Engineer: How can an antibody grip a helical surface where acidic and basic side chains crowd around a few hydrophobic patches? The target is cingulin from Streptococcus iniae, possibly just one domain.

Target: MGKLEDIYKTLKQKEDALETLENRFHARERERSDSYAELDHRRSQLELAIQDIYASANHFLHQEESINEESYSSLNRLVEMFQVELDEEYEREFRTLSLQEDDERQEYLKAHNRLEMSIEDLYRQKQELE

Starting antibody Fv: VH: QVQLQESGPGLVAPSQSLSITCTVSGFDLSPTYVNWVRQPPGKGLEWLGMIEVLDITSYNSALKSRLSISKDNSKSQVFLKMNSLHTDDTARYYCARDLFFAMGYWGQGTTVTVSS VL: DIVLTQSPASLSASVGETVTITCRASGNIYKRLAWYQQKQGKSPQLLVYYATNLADGVPSRFSGSGSGTQYSLKINSLQPDDFGSYYCQHGIGDSWTFGGGTKLEIK

A model of the two together, with the target as the first chain:
Amino acid sequence: MGKLEDIYKTLKQKEDALETLENRFHARERERSDSYAELDHRRSQLELAIQDIYASANHFLHQEESINEESYSSLNRLVEMFQVELDEEYEREFRTLSLQEDDERQEYLKAHNRLEMSIEDLYRQKQELE
Amino acid sequence: QVQLQESGPGLVAPSQSLSITCTVSGFDLSPTYVNWVRQPPGKGLEWLGMIEVLDITSYNSALKSRLSISKDNSKSQVFLKMNSLHTDDTARYYCARDLFFAMGYWGQGTTVTVSS
Amino acid sequence: DIVLTQSPASLSASVGETVTITCRASGNIYKRLAWYQQKQGKSPQLLVYYATNLADGVPSRFSGSGSGTQYSLKINSLQPDDFGSYYCQHGIGDSWTFGGGTKLEIK
Repeated sequence: MGKLEDIYKTLKQKEDALETLENRFHARERERSDSYAELDHRRSQLELAIQDIYASANHFLHQEESINEESYSSLNRLVEMFQVELDEEYEREFRTLSLQEDDERQEYLKAHNRLEMSIEDLYRQKQELE
Repeated sequence: QVQLQESGPGLVAPSQSLSITCTVSGFDLSPTYVNWVRQPPGKGLEWLGMIEVLDITSYNSALKSRLSISKDNSKSQVFLKMNSLHTDDTARYYCARDLFFAMGYWGQGTTVTVSS
Repeated sequence: DIVLTQSPASLSASVGETVTITCRASGNIYKRLAWYQQKQGKSPQLLVYYATNLADGVPSRFSGSGSGTQYSLKINSLQPDDFGSYYCQHGIGDSWTFGGGTKLEIK
């Protein structure tokens, strides 16, 4: 009687915990989606800044009487350097988010499976006492 | 590097309460399960209880009325409390991190003596 | 309330021998069984979990087997470092227990 009552209480706790675990994981999925969107937004803003630099420098070169191929080549190399730095920063941040996402998903799956197995074990114990 | 360290009172009088702290490092406590185990001098191992994710607790059925396990994730600490001590509660007390229905990483343990 | 009966309670064997320690459960524990080694004055160390899975860093001369209510730990080619106490433990339900232990003495 007392043992069976304890099993019912524990089952309720673990079943409620499964639901909580699922809800927290889905909330984190939404937060991660927002983080990826913020990263993409920052990349877009920096790309626009690079284009503004290019446009300003190109306009200045066009105003000079001695425009030559070397001046435009130097501008193109500079813009390429900025783009490479942007791409490297983007890839580093994206990798950080992706690794965190993978870690959180694996942690969730492990906790969920462990909890499901515990619930299954308790149902077996319950049936043995009934 | 996964580490667990128990800290307890050493000597406690009968009928009083025992409090032991397990401080963990090298892993995040929040998603993990931690067990408490004791070993009386010259005797075998006795499982005391476990705290799971979301603070669900399970206890040795013979000791359940006297035990309480809790944790503080922000401090990386797990706590064991045992009430109404007897001299038979003299033992080395361990905390251990769960590994799939088993205890994969153990602390060094702390000795608690219950004596007048 | 699952009771684990470990046998033998003590065992004496020579280096190079193969020994088997058994753990019998009073009910089905569905392979939720672990084996631990404890050397004098030290904390227990996990050897096997889920009846057959060898823990990281444990030599392959250790192996676990069994299902249902009958489980065994086998140690091939005993080494001097293998002496100490061995415990089984079940992890079924909401109250876990250890076996009584086996003291292994190496000659």

Analyst: It must pair with charges and cover greasy patches without stranding polar groups. These structures and binding effects, however plausible, are computed rather than measured. Numbering is sequential along each chain, and residues not called heavy or light are the target's. Each trial edits the template, the best design so far.

Engineer: Should heavy E52Q with heavy L99E be considered a gain-of-binding variant?

Analyst: Yes, it gains predicted binding and becomes the template. In CDR-H2, heavy Gln52 hydrogen-bonds to Lys14, replacing a salt bridge, while heavy Val53 and Leu54 gain packing against Leu21. Heavy position 99 in CDR-H3 has no stable contact before or after. Neither edit can be credited alone.

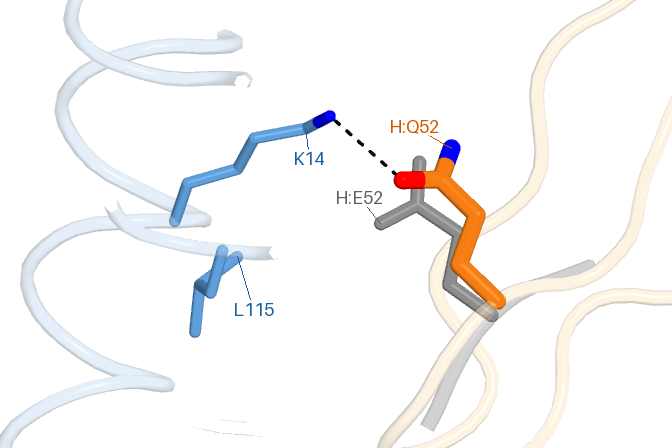
Heavy E52Q near Lys14 and Leu115, with the old side chain gray, the new one orange and target residues blue. Throughout, dashed lines are the polar contacts of just the one model drawn; the discussion ignores those that don't recur across predictions.

Engineer: How does light I92Y affect the thermodynamic favourability of binding?

Analyst: Predicted favourability goes up, and the edit is kept. In CDR-L3, isoleucine lies against Asp121 alone. Tyrosine also covers Arg124 and Gln125 and hydrogen-bonds to Glu128. Its broad ring and polar tip probably suit this stretch of polar side chains.

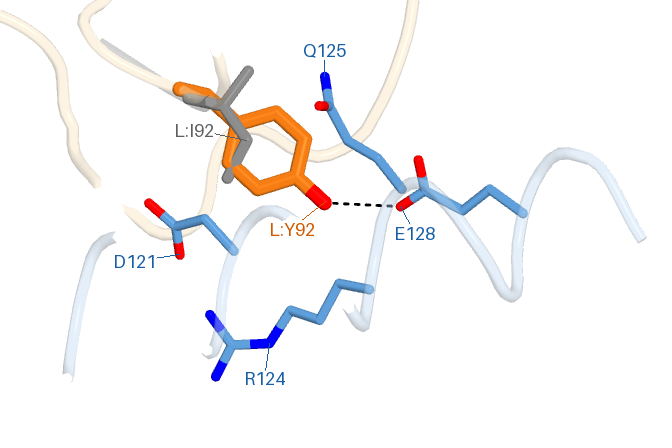
Light I92Y with Asp121, Arg124, Gln125 and Glu128.

Engineer: Would heavy P31F with heavy D98E hurt the grip?

Analyst: No, predicted binding holds steady, and the template stays. Heavy Phe31 in CDR-H1 rests on Leu21, whereas proline grazes Glu107. Heavy Glu98 in CDR-H3 preserves the salt bridge to Arg114 and adds packing there, without evident benefit.

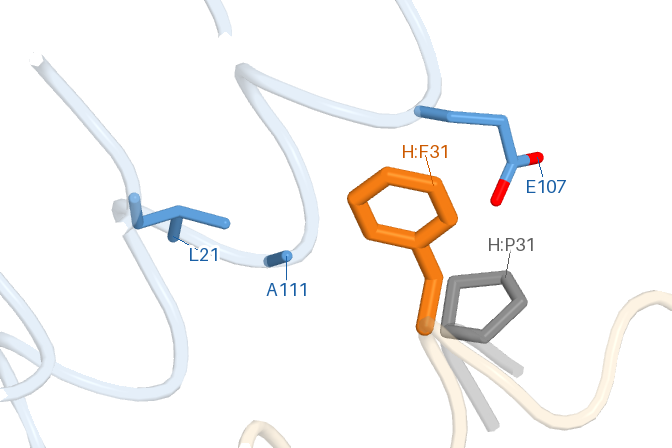
Heavy P31F with Leu21, Glu107 and Ala111.

Engineer: Is heavy L54I with light G93S a gain-of-binding variant?

Analyst: No, it loses predicted binding. Heavy Ile54 meets Ala17 and Thr20 just as leucine does. Light Ser93 only brushes Gln125, and neighbouring light Tyr92 loses its hydrogen bond to Glu128, which may contribute.

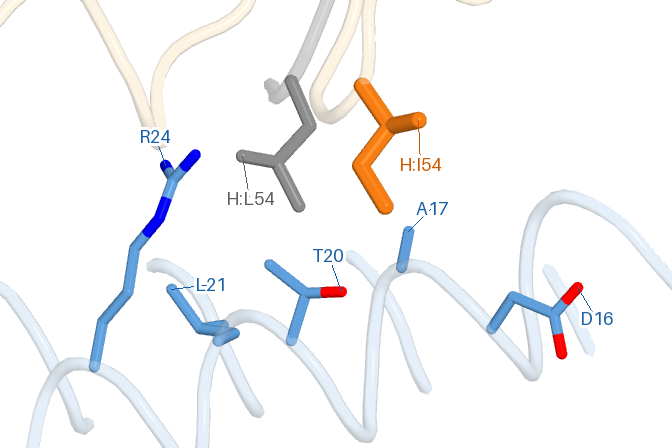
Heavy L54I with Asp16, Ala17, Thr20, Leu21 and Arg24.

Engineer: What happens to favourability when heavy L54I accompanies light G91S?

Analyst: It goes down in the prediction. Heavy Ile54 keeps the same partners, and light position 91 skims Asp121 either way, so contacts don't explain it. Isoleucine's branching near the backbone is a shared suspect, but both trials also replace a CDR-L3 glycine.

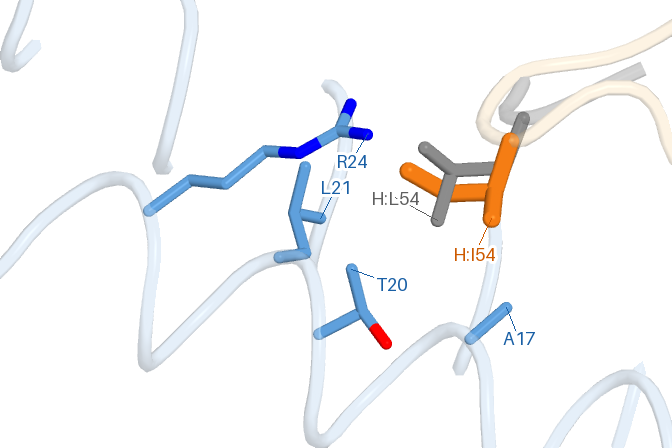
Heavy L54I with Ala17, Thr20, Leu21 and Arg24.

Engineer: Would heavy P31V with light D94S weaken the hold?

Analyst: Yes, predicted binding weakens greatly. Heavy Val31 reaches Leu21, but light Ser94 in CDR-L3 gives up aspartate's salt bridge to Lys14 and its packing against Leu122. The missing charge is a plausible cause, though it isn't isolated.

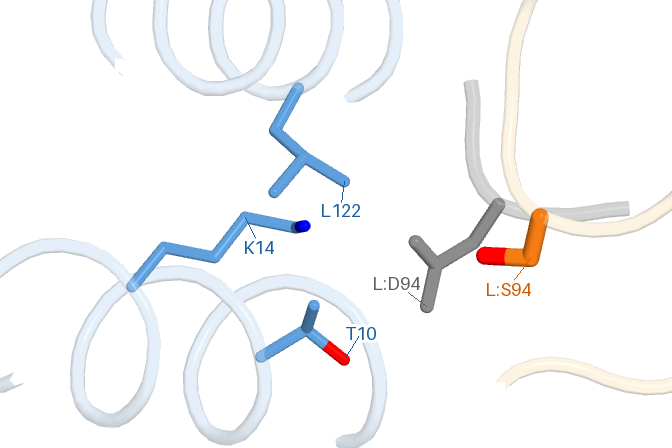
Light D94S with Thr10, Lys14 and Leu122.

Engineer: Does light Y92P count as a gain of binding?

Analyst: No, the predicted loss is large, and no reliable bound structure emerges. Proline lacks tyrosine's reach across Asp121, Arg124, Gln125 and Glu128, and may also distort the loop.

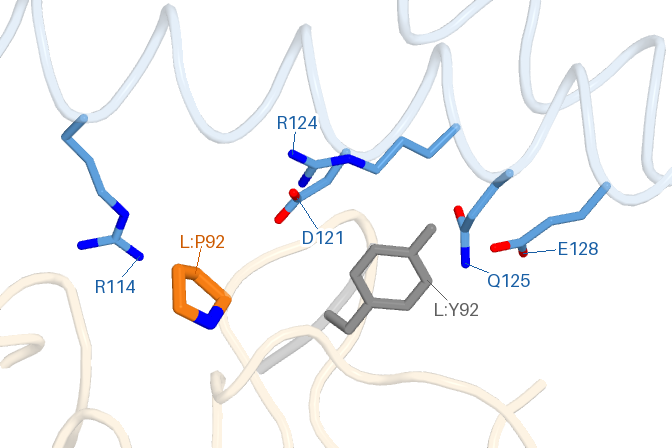
Light Y92P overlaid on the template's pose, with Arg114, Asp121, Arg124, Gln125 and Glu128.

Engineer: How is favourability affected by light Y92D with light W96I?

Analyst: Predicted favourability falls steeply. Light Asp92 hydrogen-bonds to Gln125 but loses the ring's packing and brings negative charge toward an already acidic patch. Light Ile96 loses tryptophan's faint contact with Arg114. Removing either aromatic could be costly.

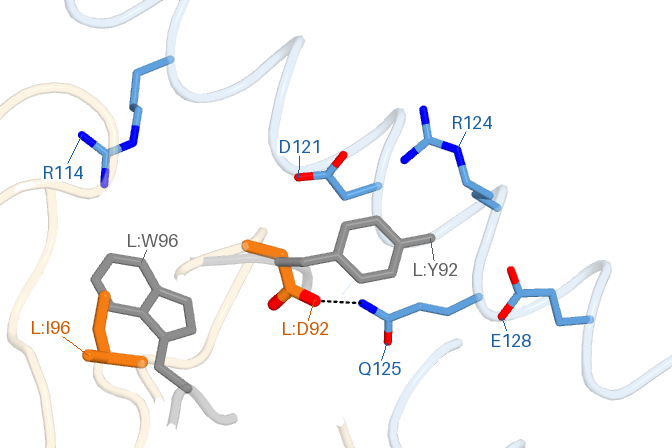
Light Y92D and W96I with Arg114, Asp121, Arg124, Gln125 and Glu128.

Engineer: Would heavy D98E alone hurt the grip?

Analyst: No, predicted binding holds steady, so the template stands. Either acid pairs with Arg114, and the extra methylene seems tolerated in this setting.

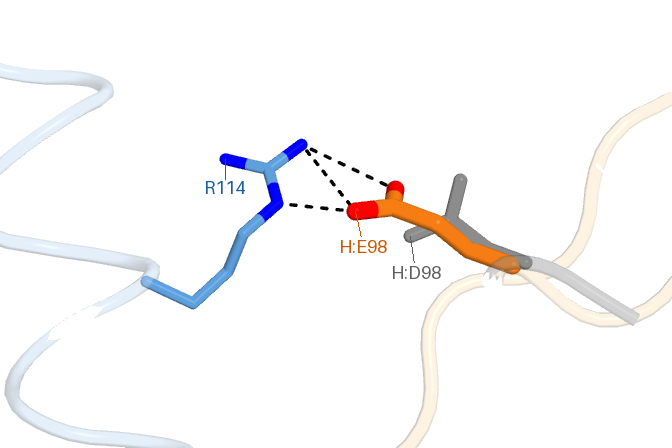
Heavy D98E with Arg114.

Engineer: Should heavy V53P with heavy F101N be considered a gain?

Analyst: Yes, predicted binding improves, and both edits carry forward. Heavy Pro53 settles against Leu115, which valine only grazes. Heavy Asn101 in CDR-H3 retains phenylalanine's contact with Arg114 but releases Met117. Meanwhile, heavy Tyr33 in CDR-H1 gains packing against Leu115 and a hydrogen bond to Ser118. The pair may reseat the heavy loops.

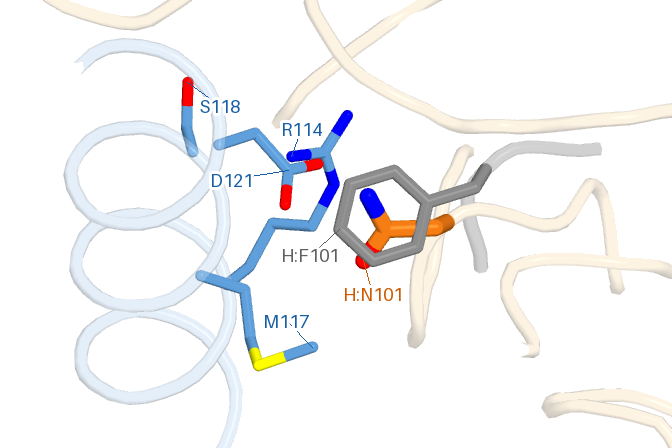
Heavy F101N with Arg114, Met117, Ser118 and Asp121.

Engineer: Where does favourability go with heavy D98G and light Y92R?

Analyst: Far down, by prediction, with no dependable bound arrangement. Glycine removes the acid facing Arg114, while arginine replaces the ring and could repel Arg124. Their separate costs are unknown.

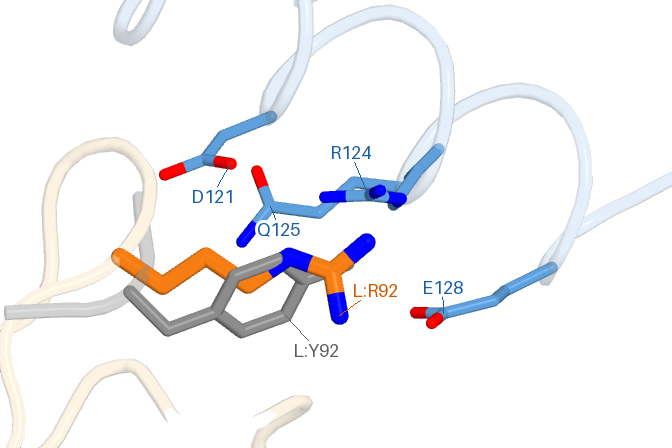
Light Y92R overlaid on the template's pose, with Asp121, Arg124, Gln125 and Glu128.

Engineer: Would heavy Y33I with heavy D98W loosen the grip?

Analyst: Yes, predicted binding drops sharply, and the complex cannot be placed with confidence. Isoleucine cannot reproduce tyrosine's hydrogen bond to Ser118, and tryptophan cannot form the salt bridge. Both original residues contact Arg114, so that region probably suffers twice.

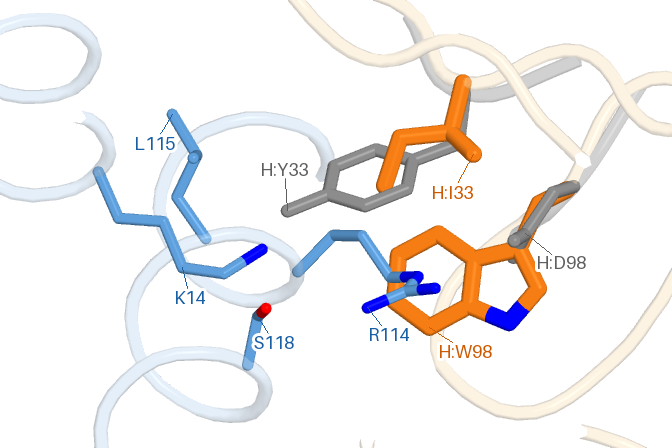
Heavy Y33I and D98W overlaid on the template's pose, with Lys14, Arg114, Leu115 and Ser118.

Engineer: Is heavy L54I with heavy D98E a gain-of-binding variant?

Analyst: No, it loses predicted binding. Heavy Ile54 trades Asp16 for Gln13 while keeping Ala17. Heavy Glu98 still pairs with Arg114, but heavy Tyr33 and Pro53 leave Leu115, and the hydrogen bond to Ser118 disappears.

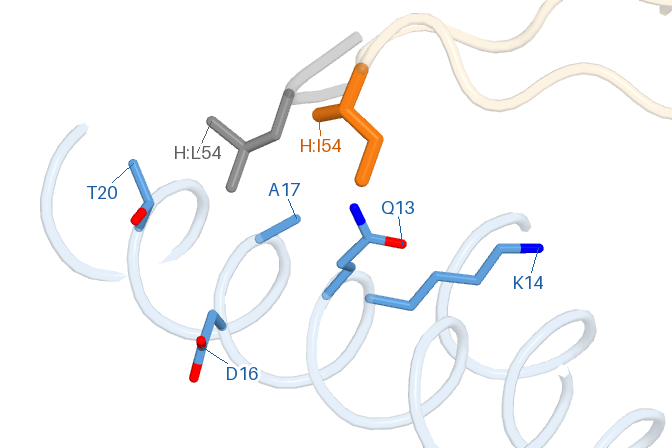
Heavy L54I with Gln13, Lys14, Asp16, Ala17 and Thr20.

Engineer: How does favourability respond to heavy N101F with light Y30V?

Analyst: Predicted favourability declines. Heavy Phe101 regains Met117, while the same Leu115 and Ser118 contacts vanish. Light Val30 in CDR-L1 still meets Arg124, but offers less surface than tyrosine. Either edit could be responsible.

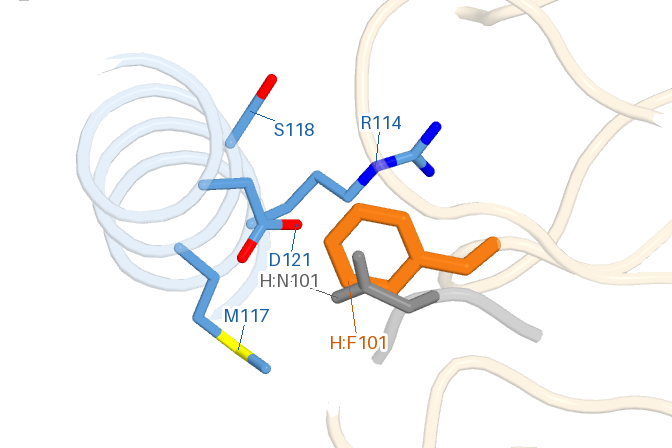
Heavy N101F with Arg114, Met117, Ser118 and Asp121.

Engineer: Would heavy D98E alone hurt this template's grip?

Analyst: Yes, predicted binding weakens. The salt bridge to Arg114 survives, but those Leu115 and Ser118 contacts go again. The longer acid, neutral in effect earlier, may fit less well alongside heavy Pro53 and Asn101.

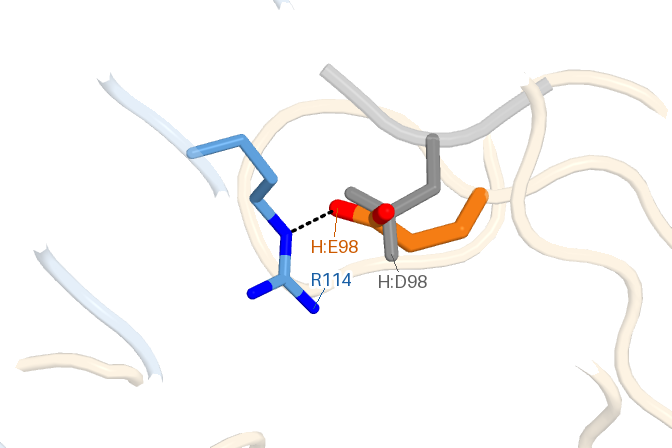
Heavy D98E with Arg114.

Engineer: Should heavy L54N with heavy R97Q be considered a gain?

Analyst: No, predicted binding is about the same, and the template stays. Heavy Asn54 keeps Ala17 but leaves Asp16. Heavy Gln97 in CDR-H3 sheds both a salt bridge to Glu107 and a like-charge approach to Lys110, which may cancel. The Leu115 and Ser118 contacts disappear here too, so their loss cannot fully explain the preceding declines.

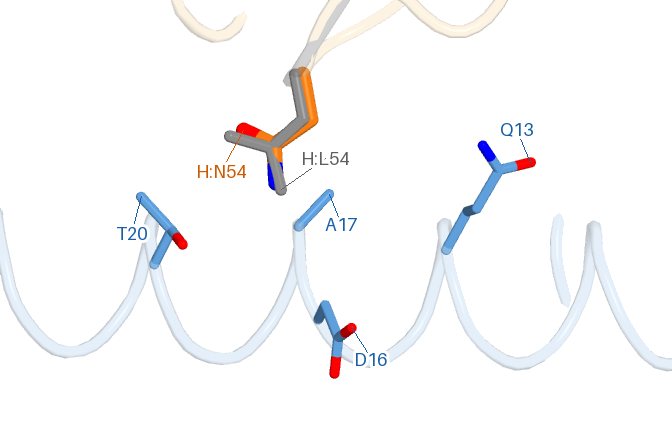
Heavy L54N with Gln13, Asp16, Ala17 and Thr20.

Engineer: How is favourability affected by heavy L54M with light R32L?

Analyst: It drops heavily in the prediction. Heavy Met54 keeps Ala17 and exchanges Asp16 for Thr20. Light Leu32 in CDR-L1 forfeits arginine's salt bridges to Glu120 and Asp121. That probably outweighs any relief from repulsion by Arg124, though the edits aren't separated.

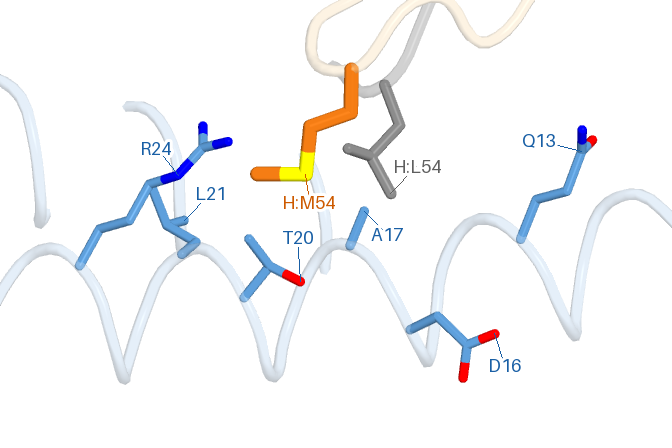
Heavy L54M with Gln13, Asp16, Ala17, Thr20, Leu21 and Arg24.

Engineer: Which design is best overall?

Analyst: The one carrying heavy E52Q, V53P, L99E and F101N with light I92Y. Its predicted binding is far better than the starting design's, with moderate confidence in the interface.

Final design: VH: QVQLQESGPGLVAPSQSLSITCTVSGFDLSPTYVNWVRQPPGKGLEWLGMIQPLDITSYNSALKSRLSISKDNSKSQVFLKMNSLHTDDTARYYCARDEFNAMGYWGQGTTVTVSS VL: DIVLTQSPASLSASVGETVTITCRASGNIYKRLAWYQQKQGKSPQLLVYYATNLADGVPSRFSGSGSGTQYSLKINSLQPDDFGSYYCQHGYGDSWTFGGGTKLEIK

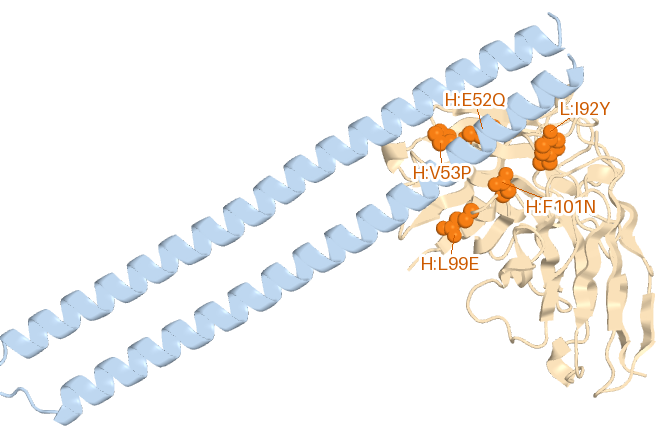
The final complex, with the target pale blue, the binder pale orange and side chains that differ from the start as orange spheres.

Engineer: So what does this target want from a binder?

Analyst: The predictions favour tyrosine at light 92, spanning Asp121 to Glu128, the clearest single-edit lesson. They also favour matched charges, on evidence largely from paired edits: heavy Asp98 for Arg114, light Asp94 for Lys14 and light Arg32 for Glu120 and Asp121. Heavy Glu99 pairs with Lys110 in the final model.

The favoured heavy loops set Tyr33's ring and hydroxyl against Arg114, Leu115 and Ser118, with compact Pro53 on Leu115, polar Gln52 at Lys14, Asn101 at Arg114 and Leu54 over Ala17. The predictions argue against proline or charged residues at light 92, stripping those matched charges, and lengthening heavy Asp98 in the final design. Isoleucine at heavy 54 also warrants caution, although it never appears alone.